# Designing a minibinder against a bacterial toxin

The site on this bacterial toxin mixes charged, polar and nonpolar side chains. A binder must displace water from that uneven surface and offer contacts that repay the cost, all while keeping its own fold.

Target sequence: MPKFLWSIEKNRALKEHSDRHICFEDIVAGIDAGGLLDDIEHPNFEKYPNQRILVVAFSGYVYAVPYIQEADGSLFLKTAFPSRRLRRIYLPGEDHDEET

Starting minibinder, 88 residues: QDYLKELGIDSLDEFALYLWAQYLEVMDDNPNASKKEVRKKFAKKMAKKFPEKISEEDFLELLGDKDPPVFEESKIKDFLKKRGIKVQ

Structure prediction before any mutation:
Amino acid sequence: MPKFLWSIEKNRALKEHSDRHICFEDIVAGIDAGGLLDDIEHPNFEKYPNQRILVVAFSGYVYAVPYIQEADGSLFLKTAFPSRRLRRIYLPGEDHDEET
Amino acid sequence: QDYLKELGIDSLDEFALYLWAQYLEVMDDNPNASKKEVRKKFAKKMAKKFPEKISEEDFLELLGDKDPPVFEESKIKDFLKKRGIKVQ
């Protein structure tokens, strides 16, 4: 397991927003439970060549987690947000009746 | 009103990533749609999230002419500033 780092202020903000209800500890717990589904390239790699996105399952949802790898190999987690698209891709057939 | 704060977005790069993720969802939901149709559907979807603040036409302008679209921070900053939307 790599070492995970994050901003304490961002972590608090994630917990407080109604659309998120997640914290970085939850993301790490999801990874520890085998929920790391993928590690993908940032969509704007030309501007953000050093930033990638973890795809993490936690508590029935799938989260996109942008991160930067530090020189010592630790992963600085920038944010986390749920994605219905990623859930449909990585967890097909999960029990959910919502459509985008 | 603080629309970005309600979405849990507190930086320009986070908003850029959010816009990109929303665009991809529209593409995935409309696999046979033309570029023009995808862009219209994206703009309509996003305008609903910023009622009375950002119109469908405003989001079409933000997309620019590139295919696929690129959401640059400087362009997004100017776009939000003109509409009185604060990024913390």

All structures and outcomes here are computed, so every effect on binding is a prediction rather than a measurement. Each design edits the binder and is compared with the parent sequence, the best one up to that point.

## L17D

Problem: What happens when aspartate replaces L17 in the binder's second helix?

Solution: The design ranks lower. Neither it nor the parent sequence docks reliably, so contacts cannot explain the result. Aspartate's poor fit within helices may contribute.

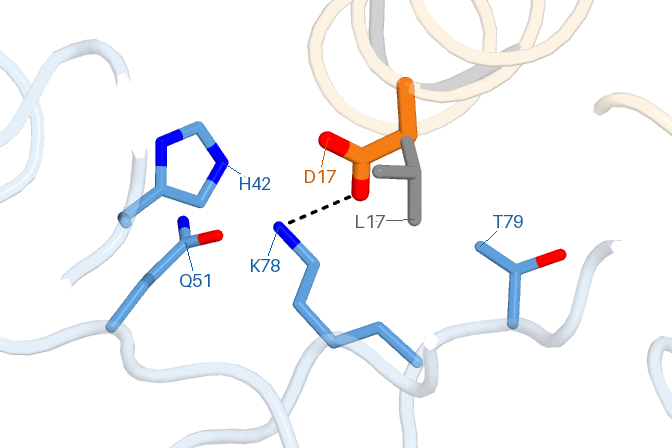
L17D near target H42, Q51, K78 and T79, with the old binder overlaid on the new pose, the old side chain gray, the new one orange and target residues blue. Here and below, any dashes link polar atoms that lie close in one sampled model; only those that persist from model to model count as bonds in the text.

## D10Y

Problem: How does tyrosine fare in place of the binder's loop residue D10?

Solution: The rank is about the same, and the edit is dropped. Y10 rests against target E9, K10 and A13, whereas the parent sequence has no dependable placement. Gaining contacts need not improve a design.

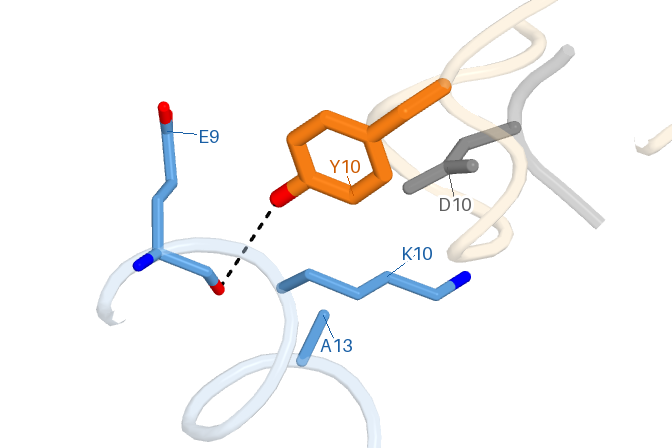
D10Y with target E9, K10 and A13.

## E14N and D29L

Problem: What follows when E14N and D29L remove negative charges from helix 2?

Solution: The pair ranks lower. With no trustworthy pose before or after, neither the new amide nor the leucine can be singled out.

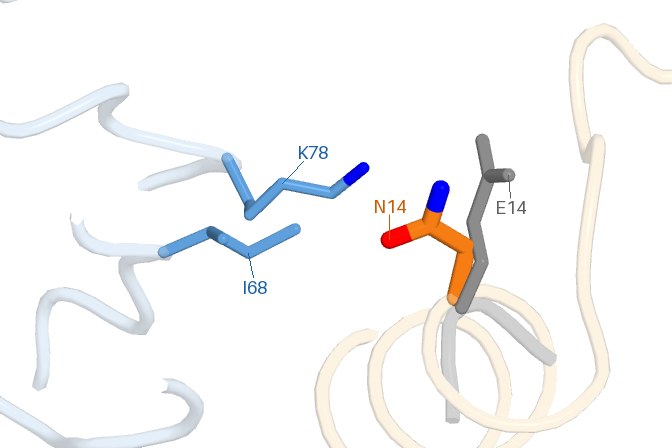
E14N near target I68 and K78, with the old binder overlaid on the new pose.

## E6R and D28E

Problem: E6R reverses a charge in helix 1, and D28E lengthens an acid in helix 2. What is the result?

Solution: Together they rank lower. Docking remains uncertain, leaving the cause open.

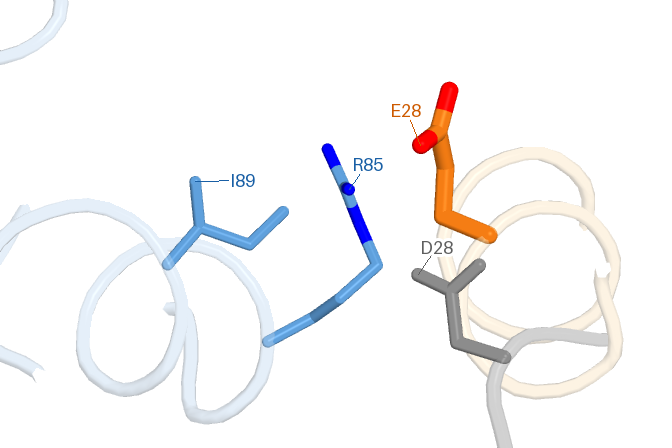
D28E beside target R85 and I89.

## G8D and D10E

Problem: How do the loop edits G8D and D10E affect the rank?

Solution: This design ranks lower. Losing glycine may restrict the loop's shape, but neither version has a reliable pose to confirm that.

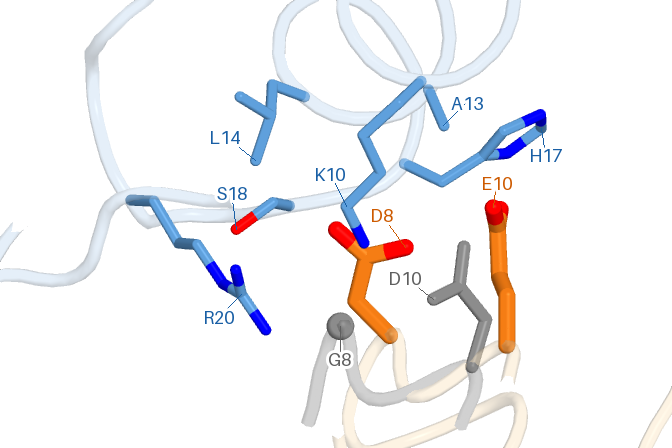
G8D and D10E with target K10, A13, H17 and R20.

## L24S and D28R

Problem: What comes of a small polar residue, L24S, and a charge reversal, D28R, in helix 2?

Solution: The combination ranks lower. The binder still lacks a settled placement, so no particular contact accounts for the decline.

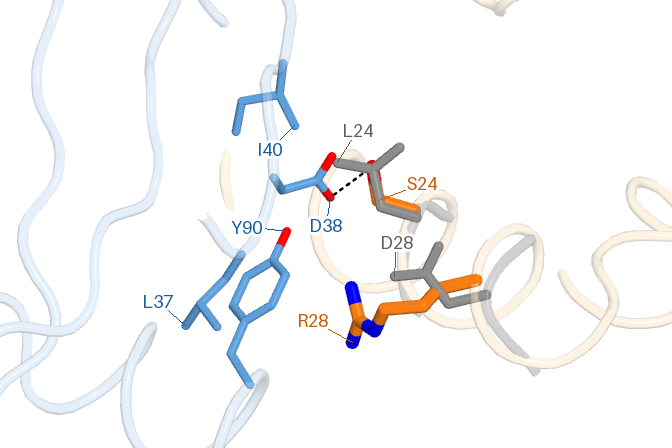
L24S and D28R near target L37, D38, I40 and Y90, with the old binder overlaid on the new pose.

## E25D

Problem: Does shortening an acid in helix 2 with E25D matter?

Solution: The design ranks about level with the parent sequence and is not kept. The charge is unchanged, and the pose stays unresolved.

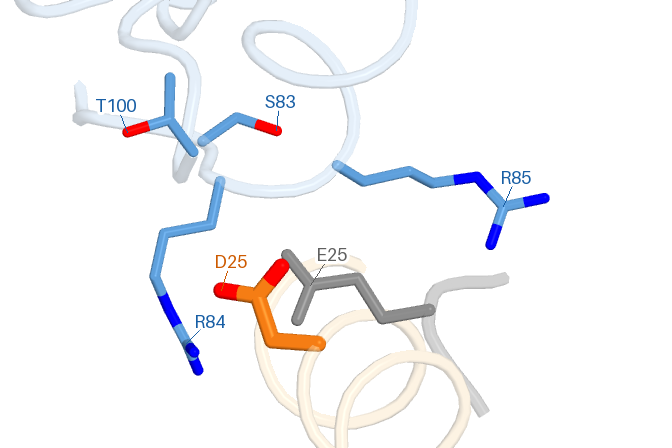
E25D beside target S83, R84 and R85.

## L24F and E25R

Problem: How does helix 2 fare with an aromatic ring from L24F and a positive charge from E25R?

Solution: The design ranks lower. Both edits add bulk, but without a credible pose on either side, their effects cannot be traced.

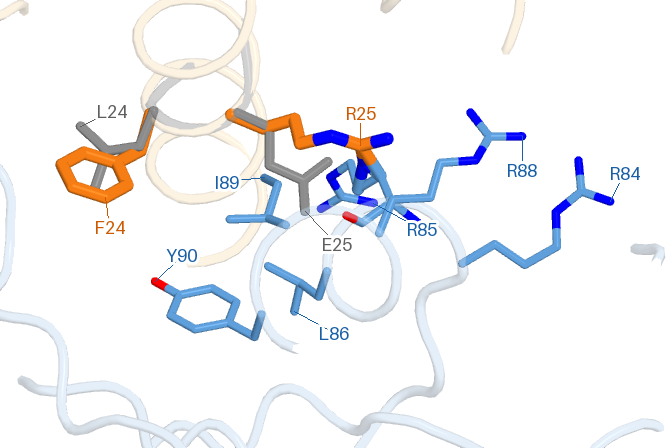
L24F and E25R near target R84, R85, R88 and I89, with the old binder overlaid on the new pose.

## L17I and A21L

Problem: L17I reshapes one nonpolar side chain in helix 2, and A21L enlarges another a turn away. What happens?

Solution: The design ranks higher and becomes the parent sequence. Where docking was uncertain, binder I17 now lies against target H42, P66 and F81, and binder L21 also meets F81. The pair probably forms a nonpolar ridge that covers the aromatic ring, though neither edit can be credited alone.

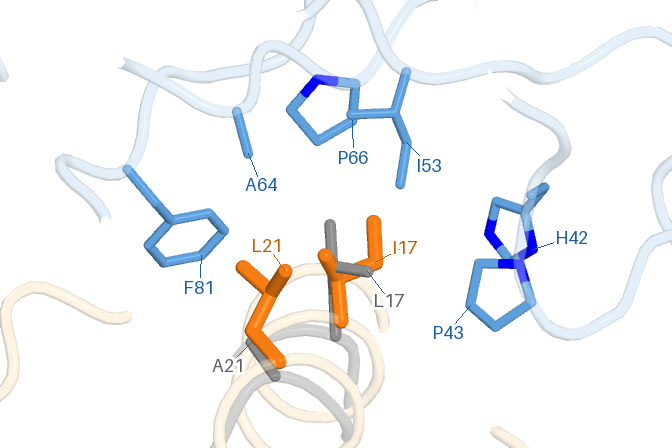
L17I and A21L with target H42, A64, P66 and F81.

## E25Q

Problem: What is the effect of E25Q, which turns a helix 2 acid into a neutral amide?

Solution: It ranks far higher and joins L17I and A21L in the parent sequence. Binder E25 forms a salt bridge with target R84 and touches R85. Q25 instead packs against both arginines and hydrogen-bonds to the backbone of R85. An amide can donate a hydrogen bond where a carboxylate cannot, which may explain the gain.

Elsewhere, binder L21 gains contact with target A64, while binder D28 and D29 lose their respective salt bridges to target R85 and R88.

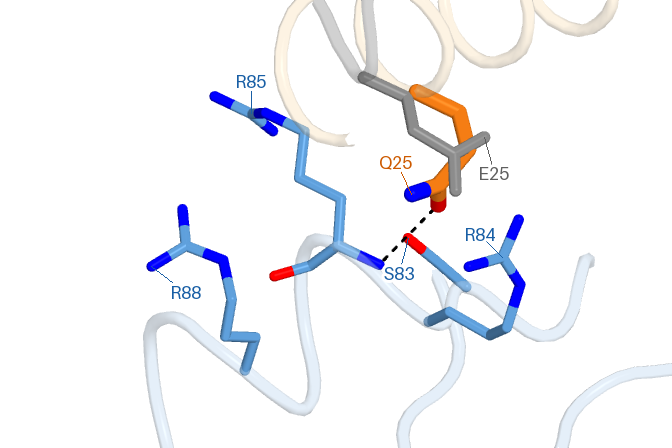
E25Q with target S83, R84, R85 and R88.

## E14D

Problem: E14D keeps a negative charge in helix 2 but shortens its reach. How does it rank?

Solution: It ranks far lower. The acid still touches target T79, but its salt bridge moves from target K10 to K78, and the pose shifts. Target F81 loses binder I17 and gains I9, while binder L7 loses its backbone hydrogen bond to target R20. The shorter acid seems to favor a poorer alignment, even though binder K45 moves away from the like charge of target R84.

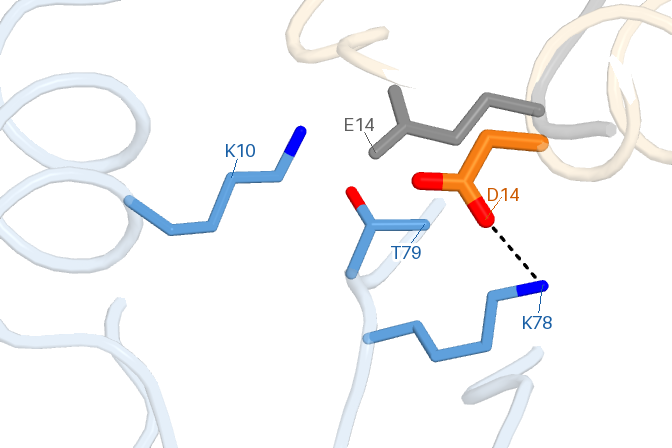
E14D with target K10, K78 and T79.

## D13N

Problem: What happens when D13N removes a charge from helix 2 while preserving shape?

Solution: The design ranks far lower. Binder D13 hydrogen-bonds to target H42 and forms a salt bridge with K78, whereas N13 bonds only to target Q51. That neutral contact is apparently a poor substitute.

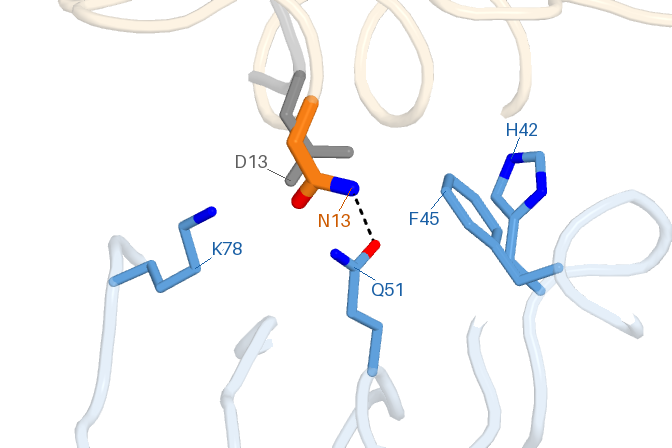
D13N with target H42, F45, Q51 and K78.

## E14D and P68S

Problem: How does E14D fare alongside P68S, which replaces a rigid loop proline?

Solution: The pair ranks far lower. Binder D14 keeps the salt bridge to target K10 but leaves T79, and binder position 68 has no lasting target contact either way. Binder V70 and E73 gain packing against target P43 and Y48, respectively. Since the K10 bridge survives here, its loss may not be the whole explanation for E14D.

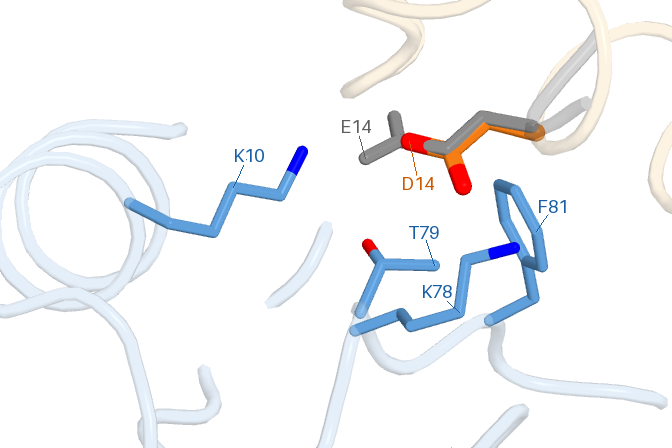
E14D with target K10, K78, T79 and F81.

## L7I and E14D

Problem: What results from combining E14D with L7I, which moves a side-chain branch closer to the backbone of helix 1?

Solution: The result ranks far lower. Binder D14 pairs with target K78 instead of K10. Binder I7 only grazes target H17 and lacks L7's backbone bond to target R20, while binder G8 loses its backbone bonds to both. New packing between binder D13 and target Y48 does not appear to compensate. E14D alone causes a large drop, so the share of L7I is unclear.

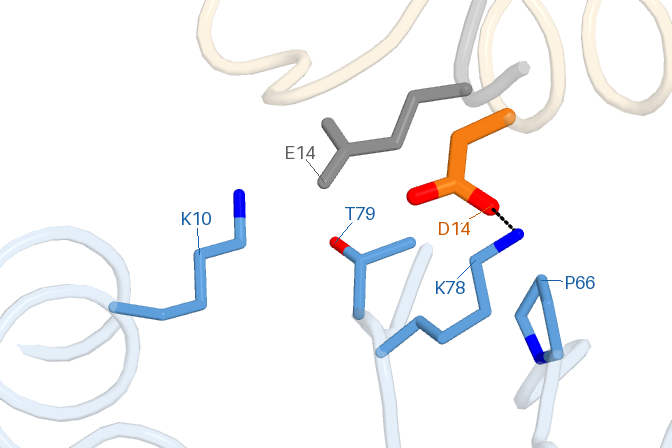
E14D with target K10, P66, K78 and T79.

## D13N and E14D

Problem: What if the neighboring edits D13N and E14D are made together?

Solution: The design ranks far lower and no longer docks reliably. In the parent sequence, these acids engage target H42, K78, K10 and T79, so altering both plausibly removes an anchor for helix 2.

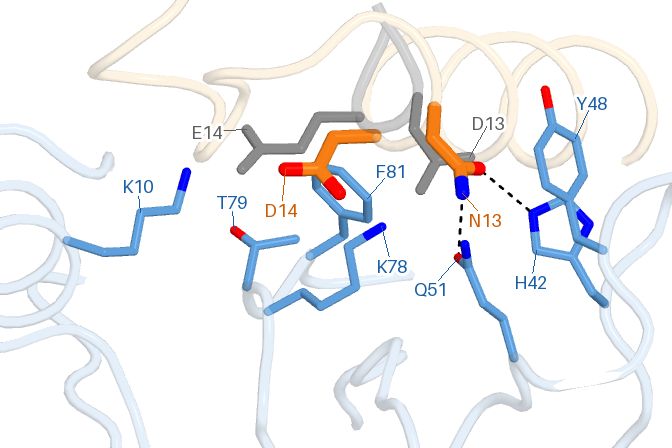
D13N and E14D with target K10, H42, K78 and T79.

## L7F

Problem: How does an aromatic ring in helix 1, from L7F, change the rank?

Solution: This design ranks lower. Binder F7 merely brushes target H17 and R20, and the backbone bonds from binder positions 7 to R20 and 6 to H17 disappear. The larger ring may displace this stretch of backbone, outweighing the new contacts of binder E14 with target R20, T79 and F81.

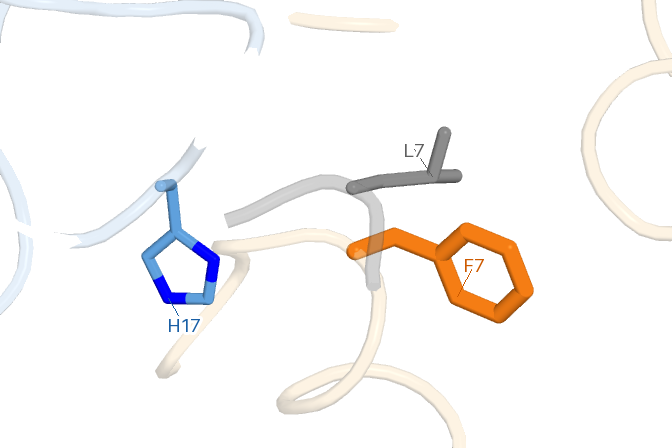
L7F beside target H17.

## I17D

Problem: What does I17D, a switch from nonpolar to charged in helix 2, do?

Solution: It ranks far lower, and the pose becomes uncertain. Binder I17 covers target H42, P66 and F81. A carboxylate there would probably pay heavily to shed its water while supplying little packing.

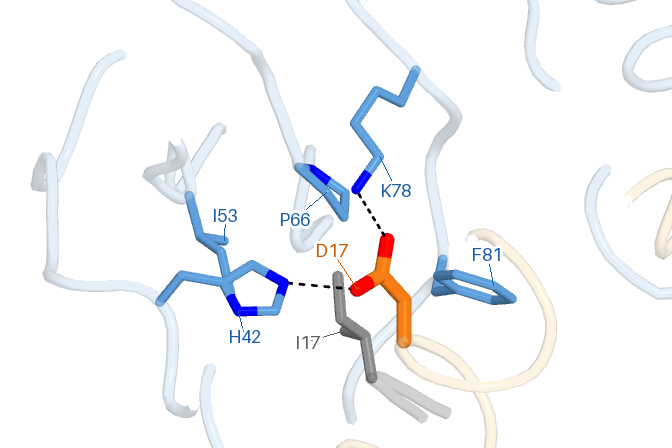
I17D with target H42, I53, P66 and F81.

## D13N and I76V

Problem: How does D13N fare with I76V, which trims a side chain in helix 5?

Solution: Together they rank far lower. Binder N13 again trades target H42 and K78 for Q51, while neither residue at binder position 76 steadily touches the target. D13N alone seems sufficient to explain the fall.

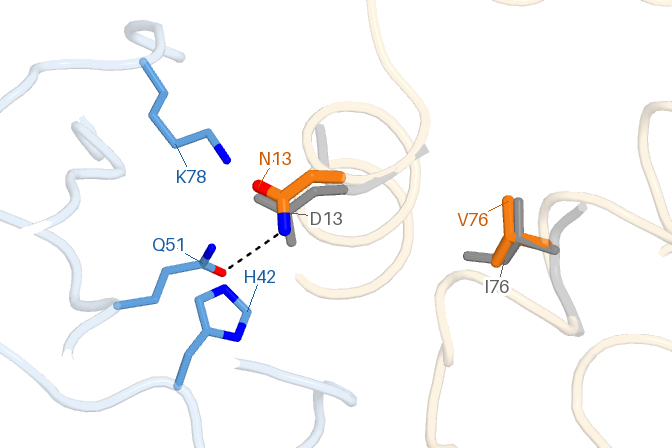
D13N and I76V, with target H42, Q51 and K78.

## D13N and F59W

Problem: What happens when D13N accompanies F59W, a larger aromatic residue in helix 4?

Solution: The combination ranks far lower. Binder position 59 makes no persistent target contact before or after. Binder N13 hydrogen-bonds to both target H42 and Q51, and binder E14 gains a bond to target T79. The salt bridge to target K78 is still missing, which suggests that the charge of D13 matters beyond its hydrogen bonding.

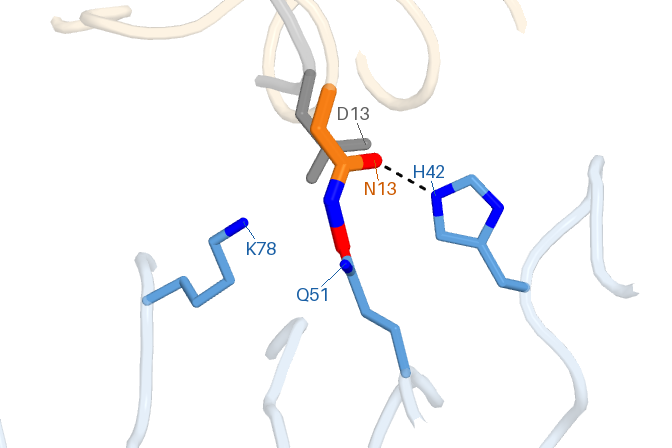
D13N with target H42, Q51 and K78.

## What this target wants from a binder

The best design carries L17I, A21L and E25Q. It ranks far higher than the start, and its interface is predicted with confidence.

Final sequence: QDYLKELGIDSLDEFAIYLWLQYLQVMDDNPNASKKEVRKKFAKKMAKKFPEKISEEDFLELLGDKDPPVFEESKIKDFLKKRGIKVQ

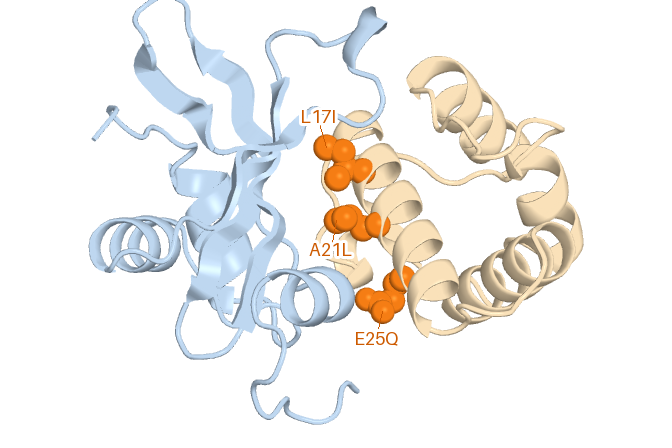
The whole final complex, with the target pale blue, the binder pale orange and side chains that differ from the start as orange spheres.

The predictions favor a nonpolar face on helix 2. Binder I17, Y18 and L21 gather around target F81, while binder W20 meets target P43 and I53. Y18 and W20 are never edited, so their value is inferred from contacts alone.

At one end of this face, the predictions favor specific acids: aspartate at binder position 13 for target H42 and K78, and glutamate at 14 for target K10 and T79. At the other end they favor neutral glutamine at 25, against target R84 and R85, with binder D28 and D29 now paired with target R88 and R84. The backbone of binder residues 6 to 8 adds hydrogen bonds to target K10, H17 and R20, with leucine preferred at 7.

The modelled results argue against putting aspartate at binder position 17, neutralizing 13, shortening 14 or placing a bulky ring at 7.